# Mutations in a minibinder against a rhodanese domain-containing protein

The target was a rhodanese domain-containing protein from Gammaproteobacteria. Its site comprised a short strand and the surrounding loops and helices, faced by two helices of a 68-residue minibinder.

Target sequence: MKTADQLILDAKQHIQEISVKDFHKIWTTNNDLILIDVREPEEYQEASIDRSVNFPRGLLEMKIAQHPLVNHHCDEDISLKELSQKDIYIICKTGGRSALATLSLQKMGFTKLFSVQGGIQTWLNENLPIN

Starting binder sequence: GELSEEELREEMIEILKFIRKMLRKLQGEAWYRMLETEDGEEKEFYREMWIILSEMIFEVNQMIEELR

Predicted complex (target, then binder):
């Protein structure tokens, strides 16, 4: 049997990660990136990074094609193909859920994915702008 | 009273932060309405609103950074 921590460590061996500091730097200078927050809606409503979209981890794969940048196509396959051309950053509270989510999206065929290490908790600890 | 250049800059930053807070509230509302509405024209309206608000928030962030 694997613990949740062991599963997350395994996932991290197969994904790309970015620090909160490095992510904040690119997020402030580039509006062509996608940030998806996979926390629960209540967590997102209390505090969230601007211009992000909330798809709870349990719904992510089913909902990701509904992202506003691509949610104007009748065909979901077209939406997914357009979305896959963007750099996509995944964030949660501490980096665990986002690592698992990143691995799952890779299985859908996304290749430009980054999990934000340390999540919203590290973002808050570094006093970065949040709403 | 008269404010120093630094005090005026700080007041402008606080005003911009307030505007950003309002824009974020509007963007959140546009997001939920986009998901909830069944009408295609209304859904497209809220999608476009979300995108415009994203651009506005980005610009406000740039203005704040330039004042710092």
């Amino acid at each position: 049997m694997k613990t949740a921590d062991q599963l997350i460590l395994d996932a991290k061996q197969h994904i790309q990660e970015i620090s909160v500091k490095d992510f904040h730097k690119i997020w402030t200078t580039n509006n062509d990136l996608i940030l998806i927050d996979v926390r629960e809606p209540e967590e997102y409503q209390e505090a969230s990074i601007d211009r992000s979209v909330n798809f709870p981890r349990g719904l992510l794969e089913m909902k990701i094609a509904q992202h506003p940048l691509v949610n104007h196509h009748c065909d979901e396959d077209i939406s997914l193909k357009e979305l896959s051309q963007k750099d996509i950053y995944i964030i949660c509270k501490t980096g665990g859920r986002s690592a698992l989510a990143t691995l799952s999206l890779q299985k859908m065929g996304f290749t430009k994915l980054f999990s934000v290490q340390g999540g919203i908790q590290t973002w808050l600890n570094e006093n970065l702008p949040i709403n | 009273g008269e404010l120093s250049e630094e005090e005026l800059r700080e007041e402008m930053i606080e005003i911009l932060k307030f505007i950003r807070k309002m824009l974020r509230k509007l963007q959140g509302e546009a997001w939920y309405r986009m998901l909830e509405t069944e009408d295609g024209e209304e859904k497209e309206f809220y999608r476009e609103m979300w995108i415009i608000l994203s651009e506005m928030i980005f610009e406000v962030n740039q203005m704040i950074e330039e004042l710092r």

All structures and effects on binding were computed predictions rather than measurements. Each candidate was made from, and compared with, the best design so far, called the template.

## R24H, Q27E and E44M

Binder Arg24 hydrogen-bonded to target Ser48 and the Ile49 backbone and lay against Asp50 and Asn131. Binder Gln27 and Glu44 grazed target Arg51 and His72, respectively. In the prediction, R24H, Q27E and E44M together seemed highly unfavorable to binding. No reliable pose emerged, leaving the cause unresolved.

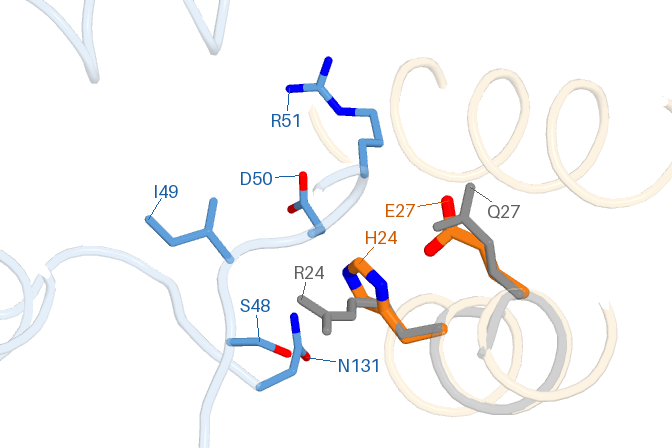
R24H and Q27E overlaid on the template pose, with old side chains gray, new ones orange, and target Ser48, Ile49, Asp50, Arg51 and Asn131 blue. In every panel, a dashed line is a polar contact in that particular model; a bond that most other predictions lack is treated as absent in the text.

## W50N, I57Q and N61H

On binder helix 2, Trp50 contacted target Val53, His67 and Pro68, Ile57 met target Asp50 and Arg51, and Asn61 hydrogen-bonded to that aspartate. When introduced into the template, the mutations severely impaired predicted binding. The binder could not be placed confidently, plausibly because polar groups had replaced two hydrophobic packing surfaces.

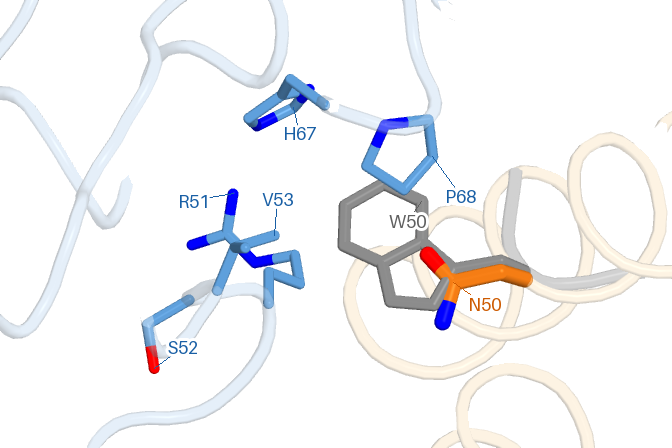
W50N overlaid on the template pose, near target Val53, His67 and Pro68.

## R24S, L26R and F58A

Besides Arg24, this candidate changed binder Leu26, which had no stable target contact, and Phe58, which rested on target Thr29, Asn30, Asn31 and Arg51. The mutant was expected to bind less avidly than the template. Its pose was uncertain, but loss of the aromatic ring may have contributed.

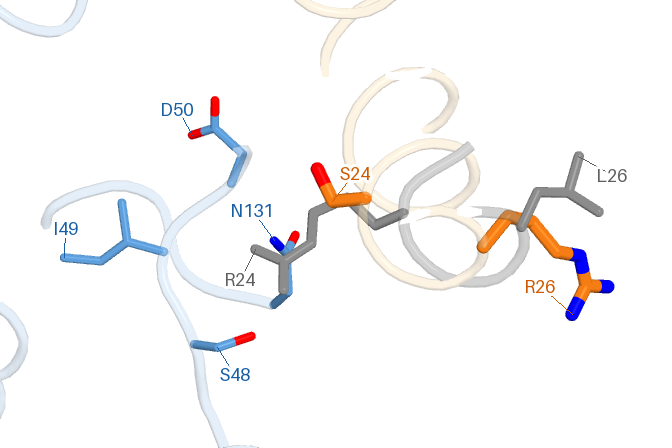
R24S and L26R with target Ser48, Ile49, Asp50 and Asn131.

## R24F and S54A

Binder Arg24 and Ser54 contacted the same target loop, at Ser48 to Asp50 and at Arg51, respectively. For the modelled complex, R24F with S54A was an affinity-reducing change. No dependable pose was found, although removing hydrogen-bonding groups beside this polar loop was a possible cause.

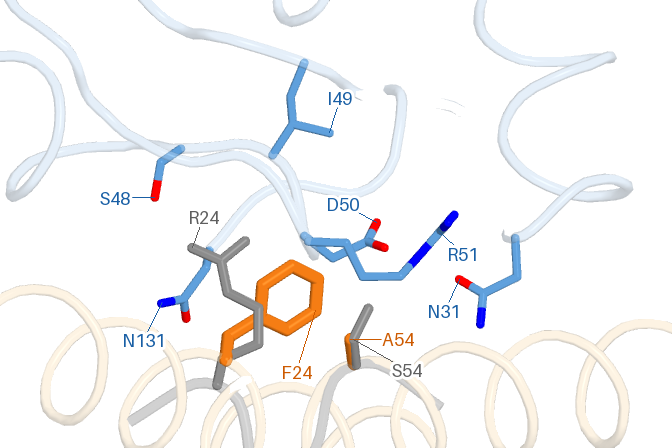
R24F and S54A with target Asn31, Ser48, Asp50, Arg51 and Asn131.

## E44D, F58Y and N61D

Binder Glu44 brushed target His72, binder Phe58 covered the target patch around Asn30, and binder Asn61 hydrogen-bonded to target Asp50. With all three replaced, predicted binding came out much weaker than for the template. The pose was unresolved. The new binder Asp61 may have repelled target Asp50, or the tyrosine hydroxyl may have fitted poorly.

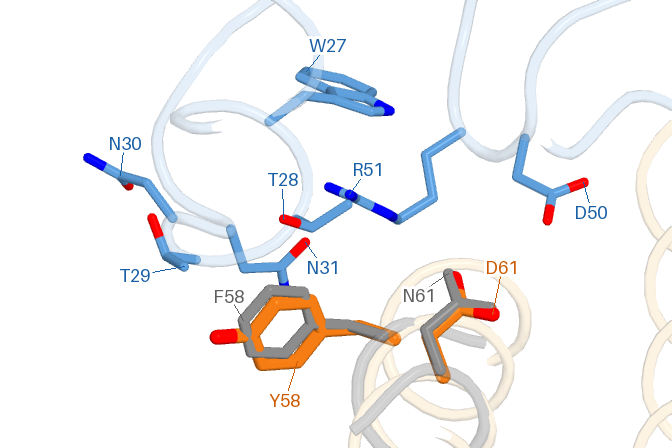
F58Y and N61D with target Thr29, Asn30, Asn31, Asp50 and Arg51.

## R24N, G28E and F58A

Binder Arg24 and Phe58 touched target Asp50 and Arg51, respectively, among other residues, whereas binder Gly28 had no lasting contact. Placed in the template, these mutations seemed unfavorable to computed binding.

Binder Asn24 hydrogen-bonded to target Asn131, binder Glu28 reached target Tyr44 and Gln45, and binder Trp31 gained a hydrogen bond to the target Asn54 backbone. Binder Ala58, however, scarcely reached target Asn31 and Arg51, suggesting that the gains did not repay the lost aromatic packing.

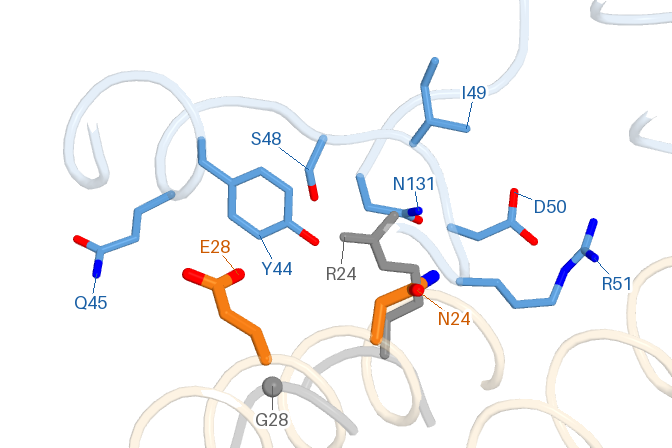
R24N and G28E with target Tyr44, Gln45, Asp50 and Asn131.

## R20Q and S54N

Binder Arg20 made only glancing contact with target Asp50 and Pro129, while binder Ser54 lay against target Arg51. When introduced together, R20Q and S54N improved predicted binding, and this candidate became the template.

Binder Asn54 kept the contact with target Arg51 and added a hydrogen bond to target Asn31, while binder Gln20 remained peripheral. Binder Arg24 exchanged its hydrogen bonds to target Ser48 and Ile49 for one to Asn131, and binder Arg47 lost its bond to target His72. The longer reach of the amide at position 54 probably helped, although neither mutation was tested alone.

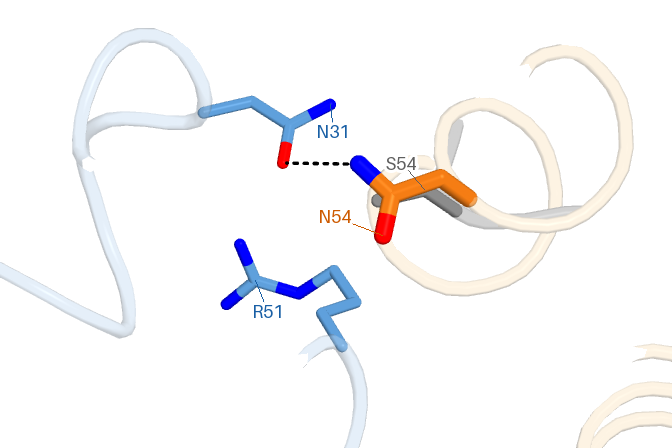
S54N with target Asn31 and Arg51.

## R47K and F58Q

Binder Arg47 hydrogen-bonded to the target Pro68 backbone and lay along Pro68, Asn71 and His72. Binder Phe58 still covered target Thr29 to Asn31 and Arg51. The double mutant was expected to bind far less avidly than the template. It had no reliable pose, so keeping a positive charge at position 47 was apparently insufficient with the ring also gone.

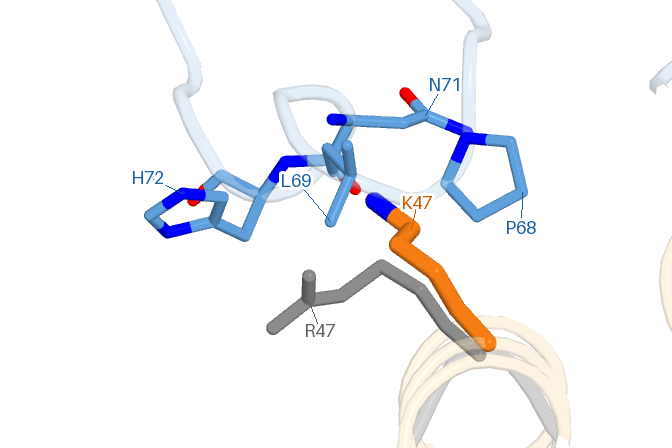
R47K overlaid on the template pose, near target Pro68, Leu69, Asn71 and His72.

## R47M and N61K

Binder Arg47 and Asn61 supplied hydrogen bonds to the target Pro68 backbone and Asp50, respectively. For the predicted complex, replacing both was an affinity-reducing change.

Binder Met47 touched target Pro68 and Asn71 without the backbone bond, and binder Lys61 formed a salt bridge with target Asp50. The pose shifted: binder Trp31 and Tyr32 gained hydrogen bonds to target Asn54, but binder Met34 and Trp50 lost contact with target Pro68 and Val53, respectively. The new polar contacts apparently did not offset these losses.

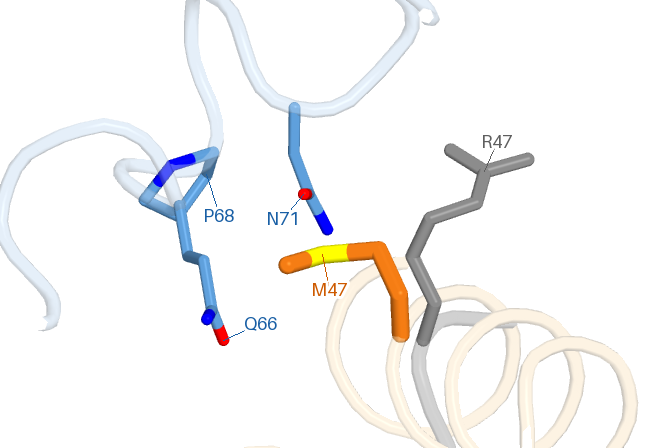
R47M with target Gln66, Pro68 and Asn71, the old binder overlaid on the new pose.

## Q20R, R24S and F58E

Binder Gln20 grazed target Asp50, binder Arg24 contacted target Asp50 and Asn131, and binder Phe58 spanned target Thr29 to Asn31 and Arg51. With these mutations, computed binding came out weaker than for the template.

Binder Ser24 kept a hydrogen bond to target Asn131. Binder Glu58 formed a salt bridge with target Arg51 but no longer reached Thr29 or Asn30, and binder Asn54 lost its bond to target Asn31. Charge pairing seemed a poor substitute for the broad face of phenylalanine.

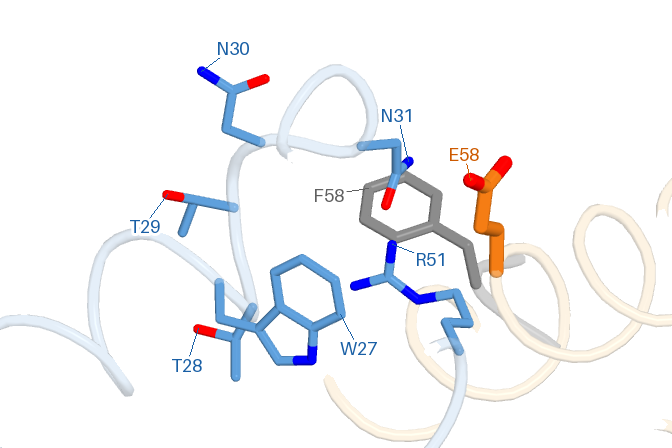
F58E with target Thr29, Asn30, Asn31 and Arg51.

## R47Q, E55Y and I57T

Binder Arg47 engaged target Pro68, Asn71 and His72, binder Glu55 brushed target Asn31, and binder Ile57 met target Asp50 and Arg51. Placed in the template, the mutations seemed strongly unfavorable to predicted binding.

Binder Gln47 hydrogen-bonded to target His73 and the backbones of Pro68 and Asn71, though it left His72. Binder Tyr55 and Thr57 kept their predecessors' partners. These contacts did not explain so large a decline.

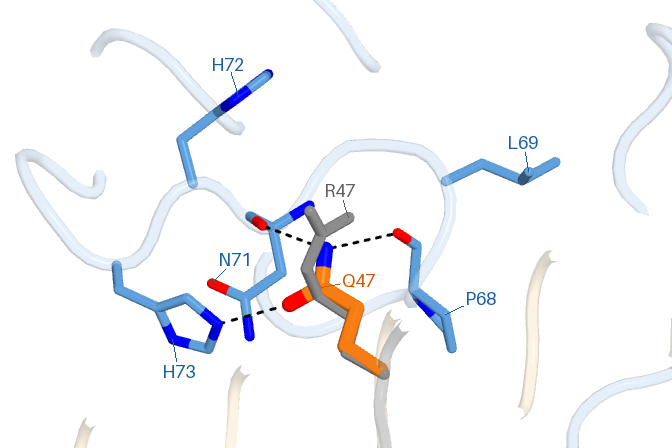
R47Q with target Pro68, Asn71, His72 and His73.

## W31V, R47N and I57D

Binder Trp31 rested on target Val53, Phe55 and Pro68, binder Arg47 also held that proline, and binder Ile57 contacted target Asp50 and Arg51. When introduced into the template, the mutations greatly impaired modelled binding. No trustworthy pose resulted. Shorter side chains around target Pro68 and a new negative charge beside target Asp50 were both plausible causes.

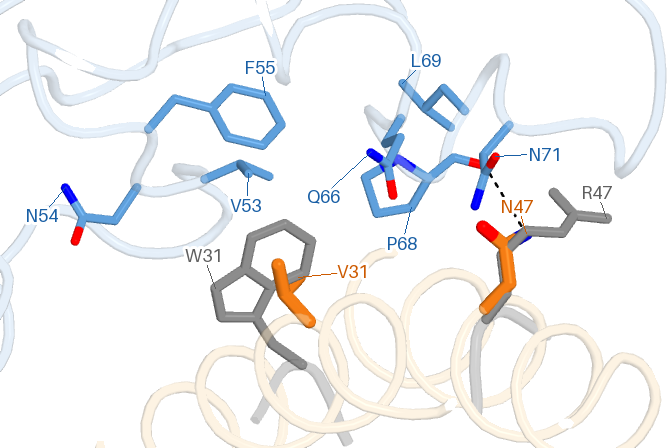
R47N and W31V with target Val53, Phe55, Pro68 and Asn71.

## W31S and F58D

Binder Trp31 and Phe58 covered separate target patches, around Phe55 and Asn30, respectively. The double mutant was expected to bind much less avidly than the template. Its placement was uncertain, and the cost of losing either ring could not be separated, although the result matched earlier declines whenever binder Phe58 was replaced.

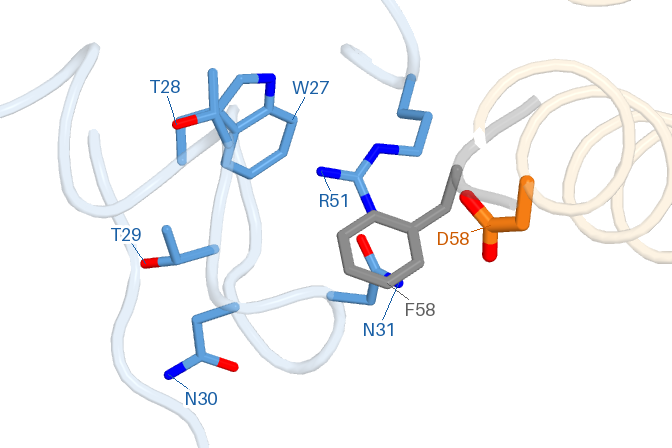
F58D with target Thr29, Asn30, Asn31 and Arg51.

## N54W and I57Q

Binder Asn54 hydrogen-bonded to target Asn31 and, like binder Ile57, lay against target Arg51. For the computed complex, this pair was a strongly affinity-reducing change. No pose could be assigned confidently. Tryptophan may have crowded a space suited to a small polar residue, while glutamine may have weakened the neighboring packing.

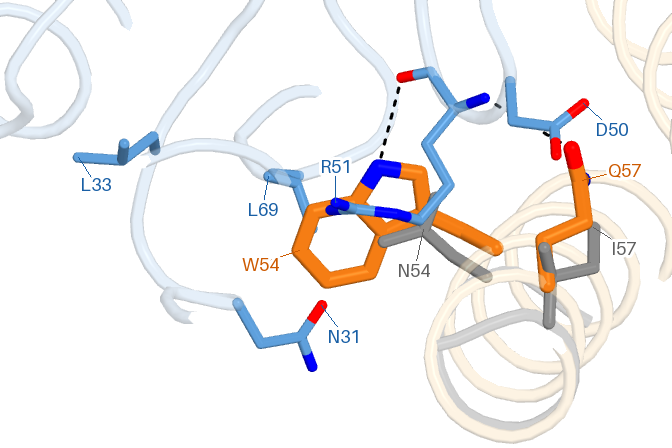
N54W and I57Q with target Asn31, Asp50, Arg51 and Leu69.

## E6K, R24S and K43R

Binder Glu6 and Lys43 had no persistent target contacts, while binder Arg24 lay against target Asp50 and hydrogen-bonded to Asn131. With E6K, R24S and K43R, predicted binding came out far stronger, and this candidate became the template.

Binder Ser24 kept the bond to target Asn131, binder Arg43 just reached target Asn71, and binder Lys6 made no steady contact. Binder Arg47 regained its hydrogen bond to target His72. Serine may have provided the needed bond without immobilizing a long side chain, but these modest changes did not explain the size of the gain or single out a mutation. Both earlier candidates containing R24S had also lost binder Phe58.

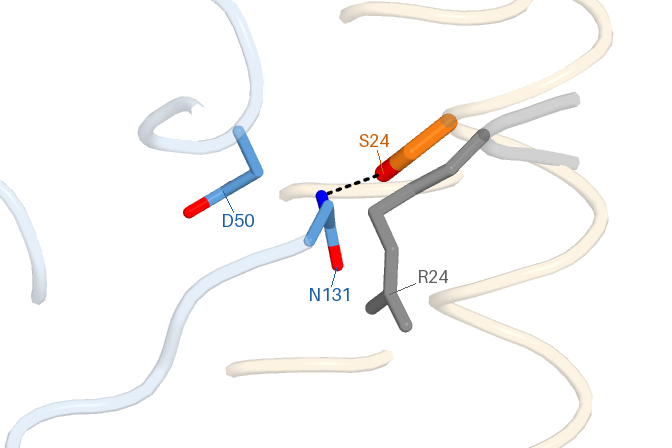
R24S with target Asp50 and Asn131.

## W31A and L35I

Binder Trp31 contacted target Val53, Phe55 and Pro68, and binder Leu35 grazed target Gln66. Placed in the template, W31A and L35I seemed largely inconsequential for predicted binding, and they were not carried forward.

Binder Ala31 made no stable contact, but binder Ile35 settled against target Phe55 and Gln66. Binder Met34 and Trp50 gained contacts with target Asn71 and His67, respectively, and binder Arg47 traded packing on target Asn71 for a hydrogen bond to the Leu69 backbone. These adjustments may have compensated for the missing indole.

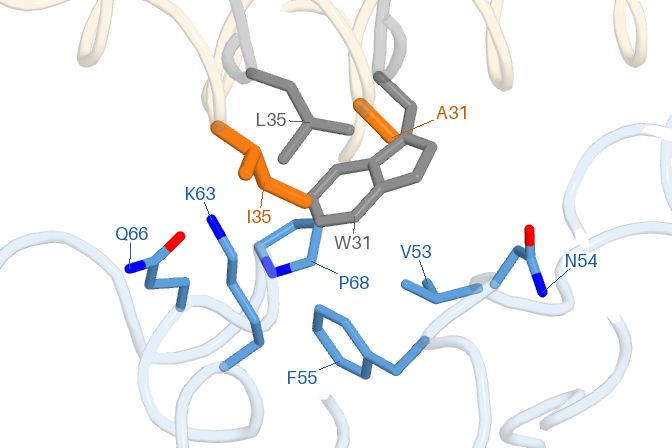
W31A and L35I with target Val53, Phe55, Gln66 and Pro68.

## The resulting design and the target's preferences

The best design carried E6K, R20Q, R24S, K43R and S54N. Its interface was modelled confidently, and it was predicted to bind far better than the starting binder.

Final binder sequence: GELSEKELREEMIEILKFIQKMLSKLQGEAWYRMLETEDGEEREFYREMWIILNEMIFEVNQMIEELR

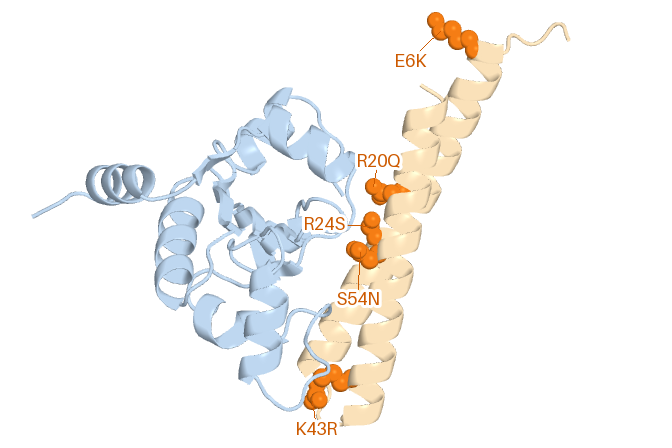
The final complex, with the target pale blue, the binder pale orange and side chains that differ from the start as orange spheres.

The predictions favored an interface carried mainly by binder helix 2, although mutations always came in groups, so each preference remained an inference. At one end, binder Arg47 hydrogen-bonded to the target Pro68 backbone and His72, beside the large aromatic Trp50, which covered target Val53, Pro68 and Leu69. At the other, hydrophobic binder Ile57 and Phe58 packed across target Asp50, Arg51 and Thr29 to Asn31. Small, neutral hydrogen-bonding residues suited binder positions 24, 54 and 61, opposite target Asn131, Asn31 and Asp50, respectively. Binder helix 1 added nonpolar contact through Trp31 and Met34, though alanine at 31 was tolerated alongside isoleucine at 35.

The predictions disfavored every candidate that replaced binder Arg47, Trp50, Ile57, Phe58 or Asn61, even when new salt bridges or hydrogen bonds appeared. They also argued against aromatic residues at binder positions 24 and 54, and against acidic residues facing target Asp50.